# Nanobody edits at the surface of a HicB antitoxin

The target is a type II toxin-antitoxin system HicB family antitoxin from the Bacteroidota/Chlorobiota group.

Target sequence: MKKNLRYYLSLNYPIHVERMKDGMYCASISLVRGCKGYATDIAQAVEELQGVKESLFELMMEQGKTIPEPTVHLEIPVREFERLPSRKRLGRFVKTAV

Starting nanobody, numbered sequentially like the target: QVQLQESGGGLVQAGGSLRLSCAASGRTSRIKTMGWFRQAPGKEREFVAAITLDTGKTYDADSVKGRFAISRDNAKNTVYLQMNSLKPEDTAVYYCAAMRLVAFEFEAEFFAYWGQGTQVTVSS

Co-folded model of the target and the binder:
């Protein structure tokens, strides 16, 4: 099956949020160049980012570019992981560091 | 789906002025940012100026700051580039371009729509 826009929009891209010198917030998906949203509060910056993500992914597909897919890294204490009710479903996302 | 039409290019003496226009037509409701690029013979296309259509916030390349001014007329779906104090190194084909996003980085790859370009020639 060909990966379409819906596929990429369903992926969990890590979001970085930082406060700029001027008091604005920048929410970004660093994996994708130029994928940034700006606003005076965090929630709005993330909302702006979602609009930018959709438009930019659409453009990248129109241009025949590969959209990078995220890798999810979770750092949880092993003891706490073993106590999770859903630990079996989460275990498939755990990578051995070595 | 979106067409961009430039006008206003031509030949001008150094120190002179020109005003470029770019009219957008078609499905223009998706356009969030418009701007201008230029390309001189044998050189890479470079960013000149951009304007965010809903806020009117403008962005200028350092090489044209203080000399060029971008503006908009949203009722006409048109942006303008006022070019003052022109220098021979401003000689280039000027391209109108448009994005479907609000941006703070103006790489050519982020622009979905492009005009055919208008020649500006500044004689010394």
């Amino acid at each position: 099956m060909k990966k379409n826009l819906r596929y990429y929009l369903s992926l969990n891209y890590p979001i970085h949020v930082e406060r700029m010198k001027d008091g604005m917030y920048c929410a970004s998906i660093s994996l994708v160049r130029g994928c940034k949203g700006y606003a005076t509060d965090i929630a709005q910056a993330v909302e702006e980012l979602q609009g930018v993500k959709e438009s930019l992914f659409e453009l990248m597909m129109e241009q025949g570019k590969t959209i990078p897919e995220p890798t999810v890294h979770l750092e949880i204490p092993v003891r706490e992981f073993e106590r999770l009710p859903s630990r079996k479903r989460l275990g498939r996302f755990v990578k051995t560091a070595v | 789906q979106v067409q961009l039409q430039e006008s206003g290019g031509g030949l001008v003496q150094a120190g002179g002025s020109l005003r470029l226009s770019c009219a957008a037509s078609g499905r223009t409701s998706r356009i969030k940012t418009m701007g201008w690029f230029r390309q001189a013979p044998g050189k890479e296309r470079e960013f000149v100026a951009a304007i965010t259509l809903d806020t009117g916030k403008t962005y200028d390349a350092d090489s044209v700051k203080g000399r060029f001014a971008i503006s908009r007329d949203n009722a006409k779906n048109t942006v303008y580039l006022q070019m003052n104090s022109l220098k021979p190194e401003d000689t280039a084909v000027y391209y109108c371009a448009a994005m479907r996003l609000v941006a703070f980085e103006f790489e050519a790859e982020f622009f979905a729509y492009w005009g055919q370009g208008t020649q500006v020639t500044v004689s010394s």

All structures and outcomes here are computed predictions, untested by experiment.

## CDR3 and the target's surface around Gly34

The first candidate combines F110L and F111N in the nanobody's CDR3 loop, and it is a large predicted loss. Phe110 originally rests against the target's Arg33, Gly34 and Leu56, while Phe111 only grazes Leu59 and Gln63. With both rings gone, the model cannot place the binder reliably, though either edit could be responsible. The starting sequence remains the working design.

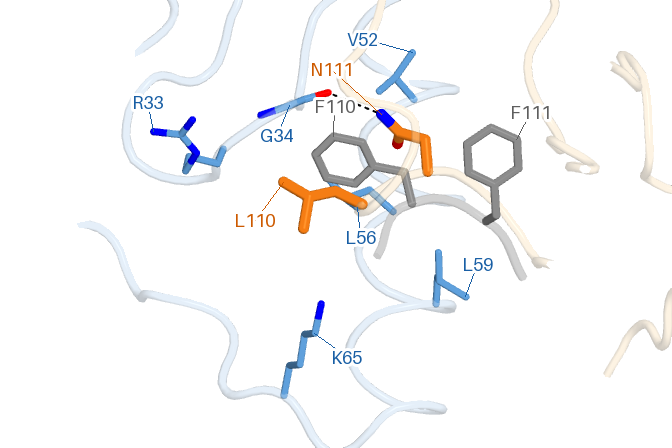
F110L and F111N near the target's Arg33, Gly34, Leu56 and Leu59, with old side chains gray, new ones orange and target residues blue. Here and below, any dashes link polar atoms that lie close in one sampled model; a bond that most other predictions lack is treated as absent in the text.

E105Y is inferior to the working design by the score. The binder's Glu105 forms a salt bridge with the target's Lys36, whereas tyrosine lies against Gly34 and hydrogen-bonds to its backbone. These new contacts apparently do not repay the lost charge pair, so Glu105 stays.

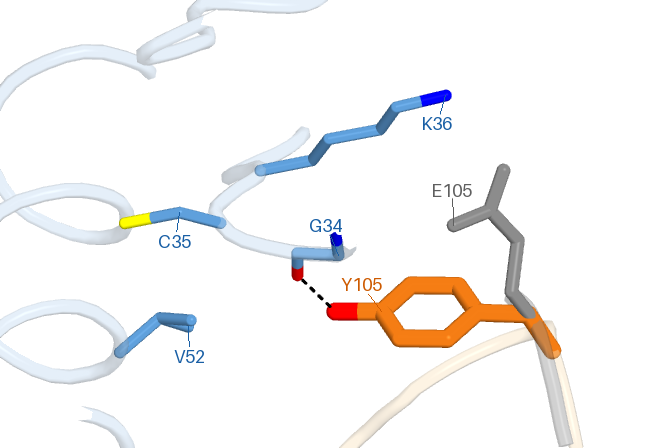
E105Y beside the target's Gly34, Cys35 and Lys36.

F110Y is predicted to be very harmful. Phe110's contacts with the target's Arg33, Gly34 and Leu56 give way to an uncertain binding pose. Tyrosine adds only a hydroxyl, which suggests that this site lacks either room or a hydrogen-bond partner for it.

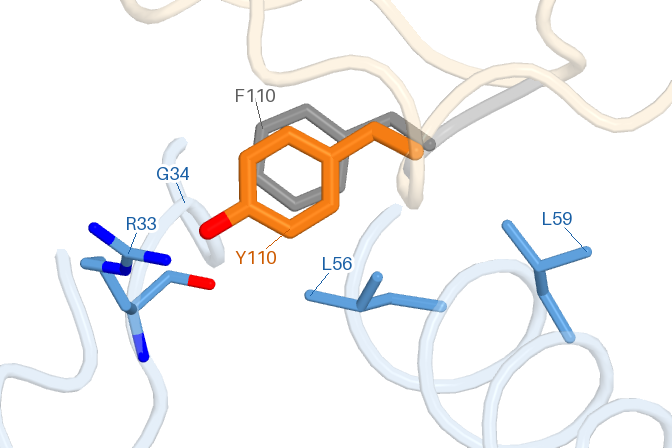
F110Y with the target's Arg33, Gly34, Leu56 and Leu59.

## CDR3 along the target's helix and strand

With R100K and F104I together, the binder is much less likely to bind, by the model. Arg100 forms salt bridges with the target's helical Glu58 and Glu62 and hydrogen-bonds to Ser55 through a backbone contact, while Phe104 leans on Tyr38 in a strand. No dependable pose emerges for the variant. Lysine keeps the charge and isoleucine stays hydrophobic, so shape may matter at one or both positions.

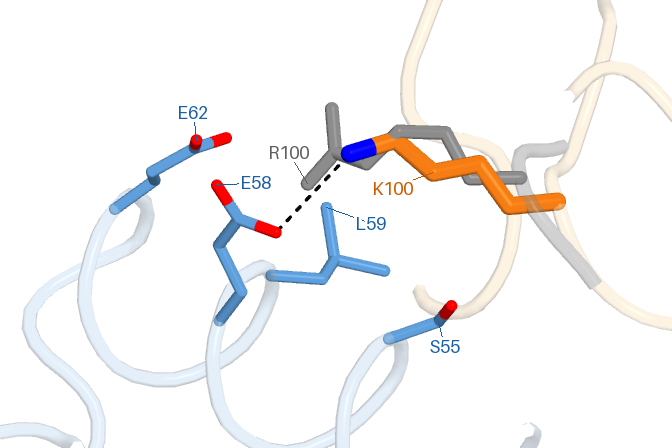
R100K near the target's Ser55, Glu58, Leu59 and Glu62.

F111W is a predicted loss. The binder's Phe111 brushes the target's Leu59 and Gln63, and tryptophan brushes only Leu59. The larger ring gains no useful contact, but such faint interactions do not really explain the decline.

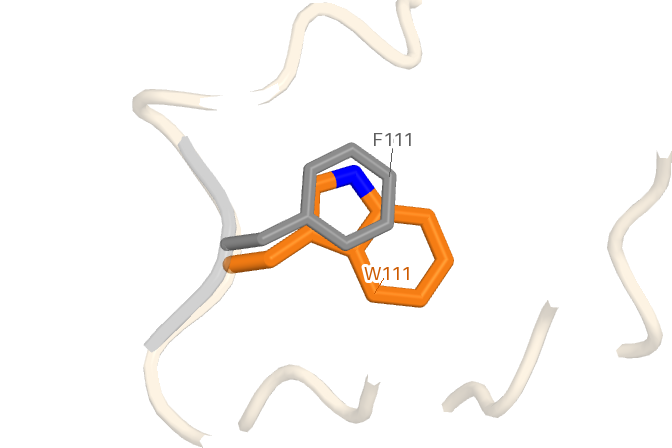
F111W, with no target residue close enough to be drawn.

Pairing F104Y with F110H is predicted to destabilize the complex severely. The original rings meet the target at Tyr38 and at Arg33, Gly34 and Leu56, respectively, but the variant has no convincing placement. Both edits add polarity. Given the result for F110Y, histidine at 110 is a plausible cause, although the pair cannot be separated. The working design is still unchanged.

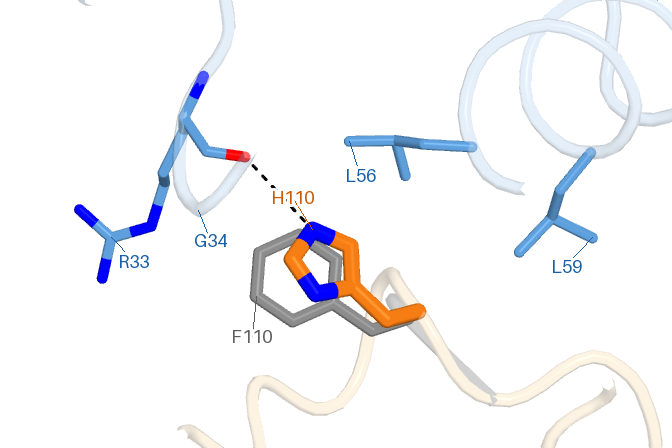
F110H near the target's Arg33, Gly34, Leu56 and Leu59.

F104M is superior by the score. Methionine sits against the target's Tyr38 just as phenylalanine does, so the contacts alone do not explain the gain. Its flexible, unbranched chain may fit the aromatic ring more comfortably. Met104 enters the working design.

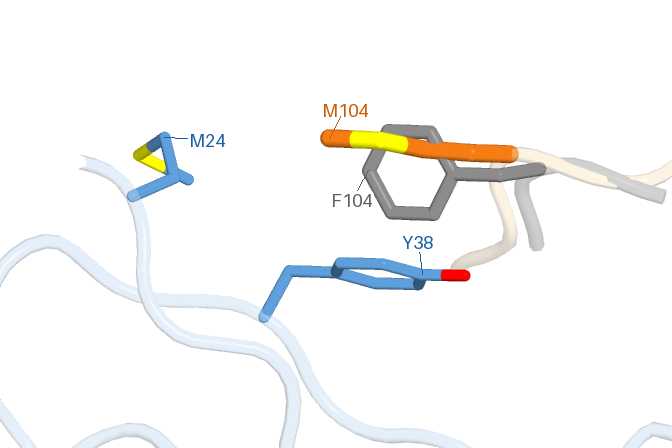
F104M beside the target's Met24 and Tyr38.

## The target's basic patch

The next candidate adds A103S and E107D and is more likely to bind, by the model. Neither alanine nor serine at binder position 103 makes lasting contact with the target. At 107, glutamate only skims the target's Arg33, while the shorter aspartate forms a salt bridge with it. That bridge is a reasonable explanation, but the edits are not tested apart. Both are carried forward.

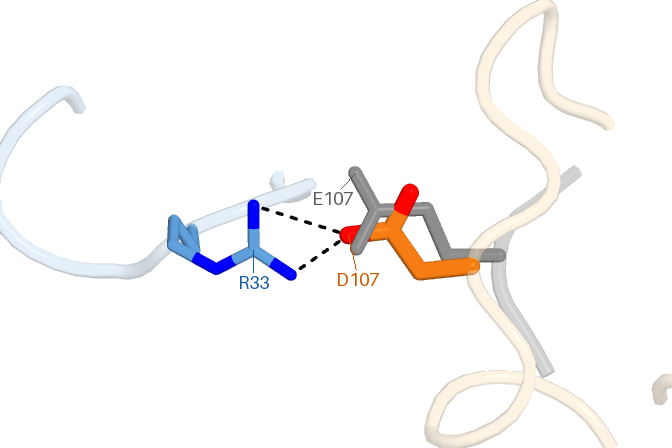
E107D and the target's Arg33.

E105R brings a large predicted loss. In the working design, Glu105 both lies against the target's Lys36 and pairs with its charge. With arginine, the model finds no trustworthy pose, probably because a positive side chain now faces a positive one.

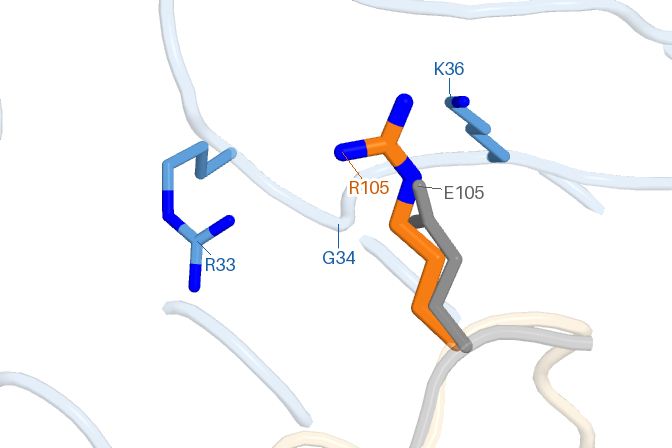
E105R laid onto the earlier design's pose, near the target's Arg33, Gly34 and Lys36.

E105H with F110D is also far inferior by the score. The edits remove the acid that pairs with the target's Lys36 and the ring that covers Arg33, Gly34 and Leu56, and the binder's position becomes uncertain. Aspartate might seem a good match for Arg33, but it is poorly suited to a nonpolar neighbor like Leu56. Either edit could account for the result, and neither is kept.

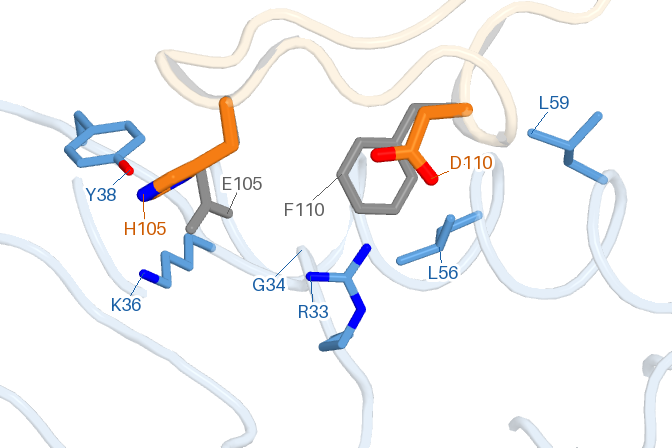
F110D and E105H laid onto the earlier design's pose, near the target's Arg33, Gly34, Lys36 and Leu56.

E109D is predicted to be harmless, scoring about level with the working design. Like the binder's Glu109, aspartate forms salt bridges with the target's Arg33 and Lys65 and makes a backbone hydrogen bond with Gln63. These long, flexible basic side chains can presumably reach either acid. With no clear gain, Glu109 remains.

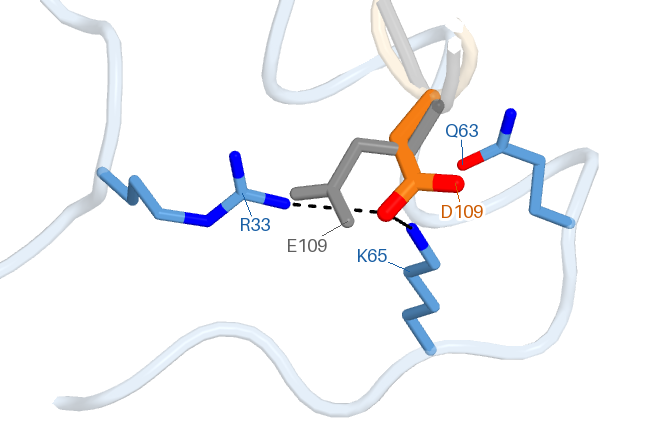
E109D among the target's Arg33, Gln63 and Lys65.

## The helix face from Val52 to Glu62

Combining R100L and M104V is predicted to be severely harmful. In the current working design, Arg100 pairs with the target's Glu62 and keeps its backbone bond with Ser55, while Met104 touches Tyr38. The variant cannot be placed with confidence. Leucine cannot form a salt bridge and valine has less reach than methionine, so both are suspects.

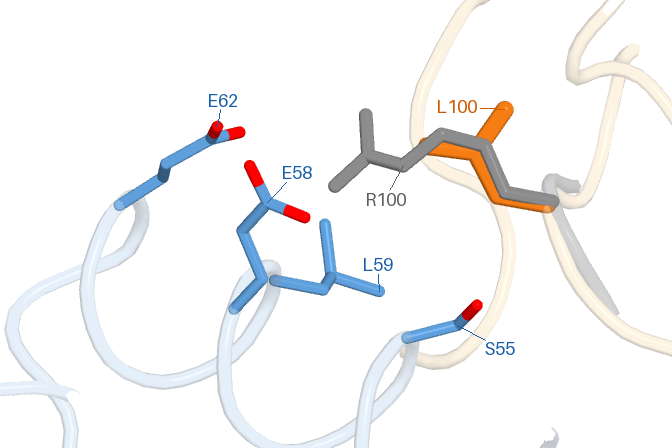
R100L near the target's Ser55, Glu58, Leu59 and Glu62.

R100Q on its own leaves the binder far less likely to bind, by the model. Glutamine preserves the backbone hydrogen bond with the target's Ser55 but loses the salt bridge to Glu62. This single edit shows that position 100 matters, probably through its charge pairing with the acidic helix. Charge may not be sufficient, since the earlier lysine variant also fares badly, albeit alongside another edit. Arg100 stays.

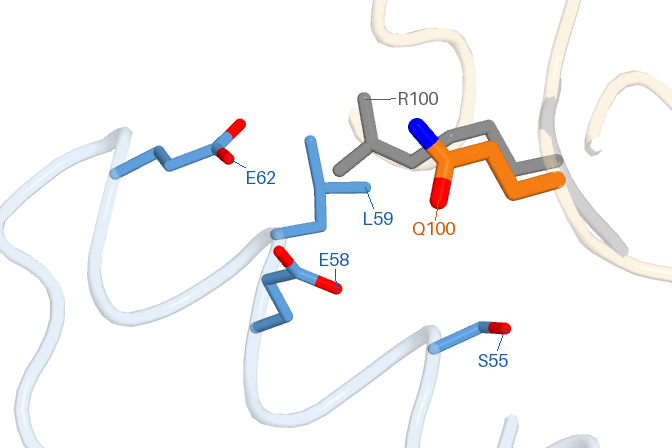
R100Q facing the target's Ser55, Glu58, Leu59 and Glu62.

L101F is predicted to stabilize the complex. The binder's Leu101 nestles against the target's Ser55 and Leu56, and phenylalanine holds both while extending to Val52, a turn back along the helix. The larger ring likely buries more of this mostly nonpolar surface. Phe101 joins the working design.

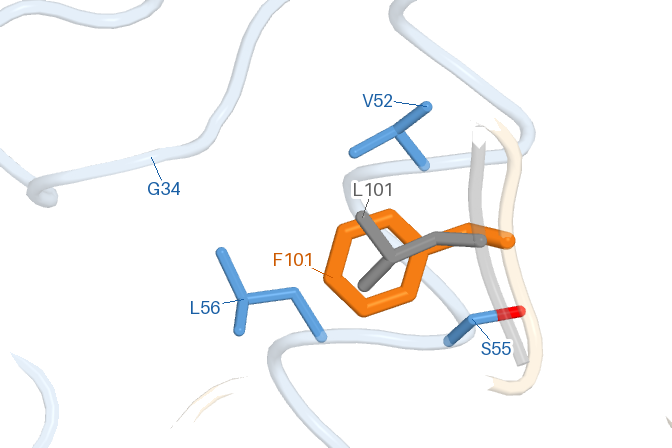
L101F with the target's Gly34, Val52, Ser55 and Leu56.

## Charged contacts on either side of the hydrophobic patch

E109L together with F111H is a predicted loss. Leucine at 109 retains the backbone hydrogen bond with the target's Gln63 but gives up the salt bridges to Arg33 and Lys65. His111 lightly touches Leu59 and Gln63, where Phe111 touches just Leu59, and the binder's Arg100 regains a bridge to Glu58. Since swapping one acid for another at 109 is tolerated, the missing charge is a likely cause, though histidine may contribute. Neither edit is adopted.

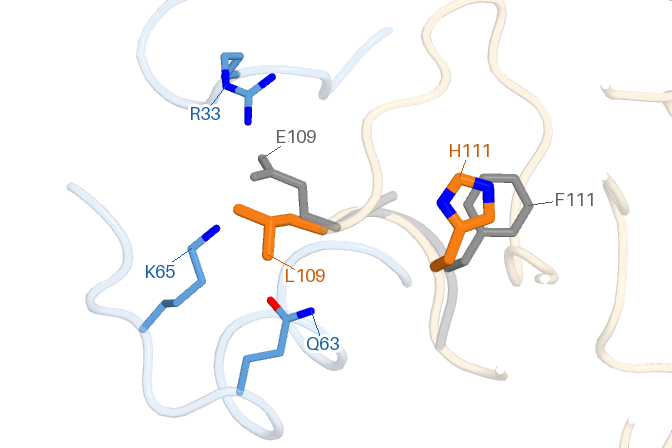
E109L and F111H, shown with the target's Arg33, Gln63 and Lys65.

R30H, in CDR1, combined with F110L is inferior by the score. Arg30 forms a salt bridge with the target's Glu58, whereas histidine makes no persistent contact. Leu110 still meets Gly34 and Leu56 but no longer reaches Arg33, and either change could explain the decline. The model does place this variant, unlike the earlier one containing F110L, but the partner edit and the background both differ.

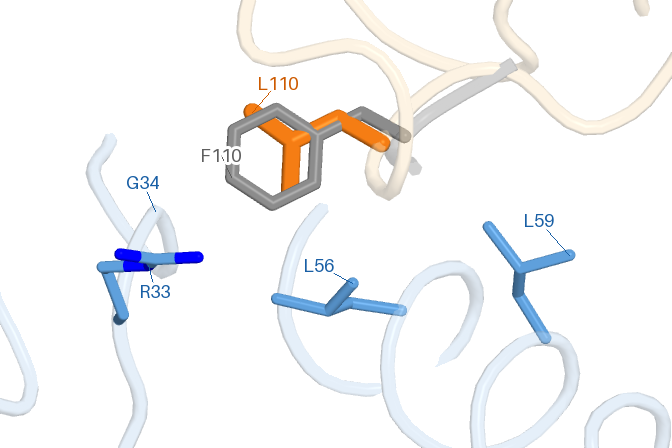
F110L near the target's Arg33, Gly34, Leu56 and Leu59.

## The complex as a whole

The best design carries L101F, A103S, F104M and E107D. It is far superior to the start by the score, and its interface is predicted with confidence.

Final sequence: QVQLQESGGGLVQAGGSLRLSCAASGRTSRIKTMGWFRQAPGKEREFVAAITLDTGKTYDADSVKGRFAISRDNAKNTVYLQMNSLKPEDTAVYYCAAMRFVSMEFDAEFFAYWGQGTQVTVSS

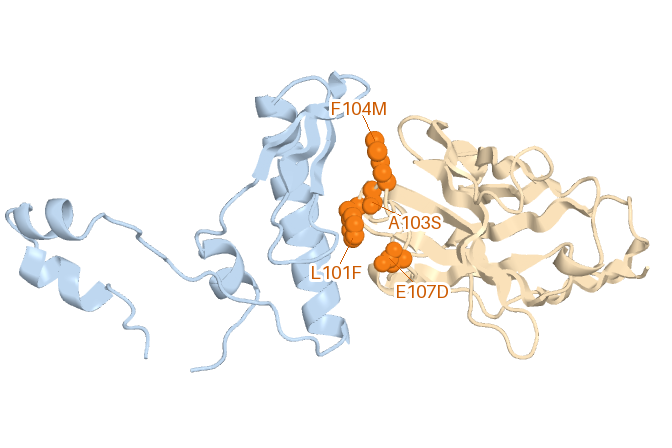
The final complex, with the target pale blue, the binder pale orange and side chains that differ from the start as orange spheres.

The predictions favor a binder that covers the target's nonpolar patch and complements the charges on either side, almost entirely through CDR3. Phenylalanine suits binder position 101, against the target's Val52, Ser55 and Leu56, and position 110, against Arg33, Gly34 and Leu56. At 104, methionine is preferred to phenylalanine beside Tyr38.

On the target's acidic side, the model favors Arg100 opposite Glu62, with Arg30 reaching Glu58, although Arg30 is never edited alone. The basic side calls for acids on the binder: Glu105 for Lys36, Asp107 for Arg33, and either glutamate or aspartate at 109 for Arg33 and Lys65.

The predictions argue against neutralizing Arg100, removing or reversing the charge at 105, adding a hydroxyl to Phe110 and enlarging Phe111 to tryptophan. Paired edits also suggest, less firmly, avoiding smaller or more polar residues at 110, isoleucine or valine at 104, and an uncharged residue at 109.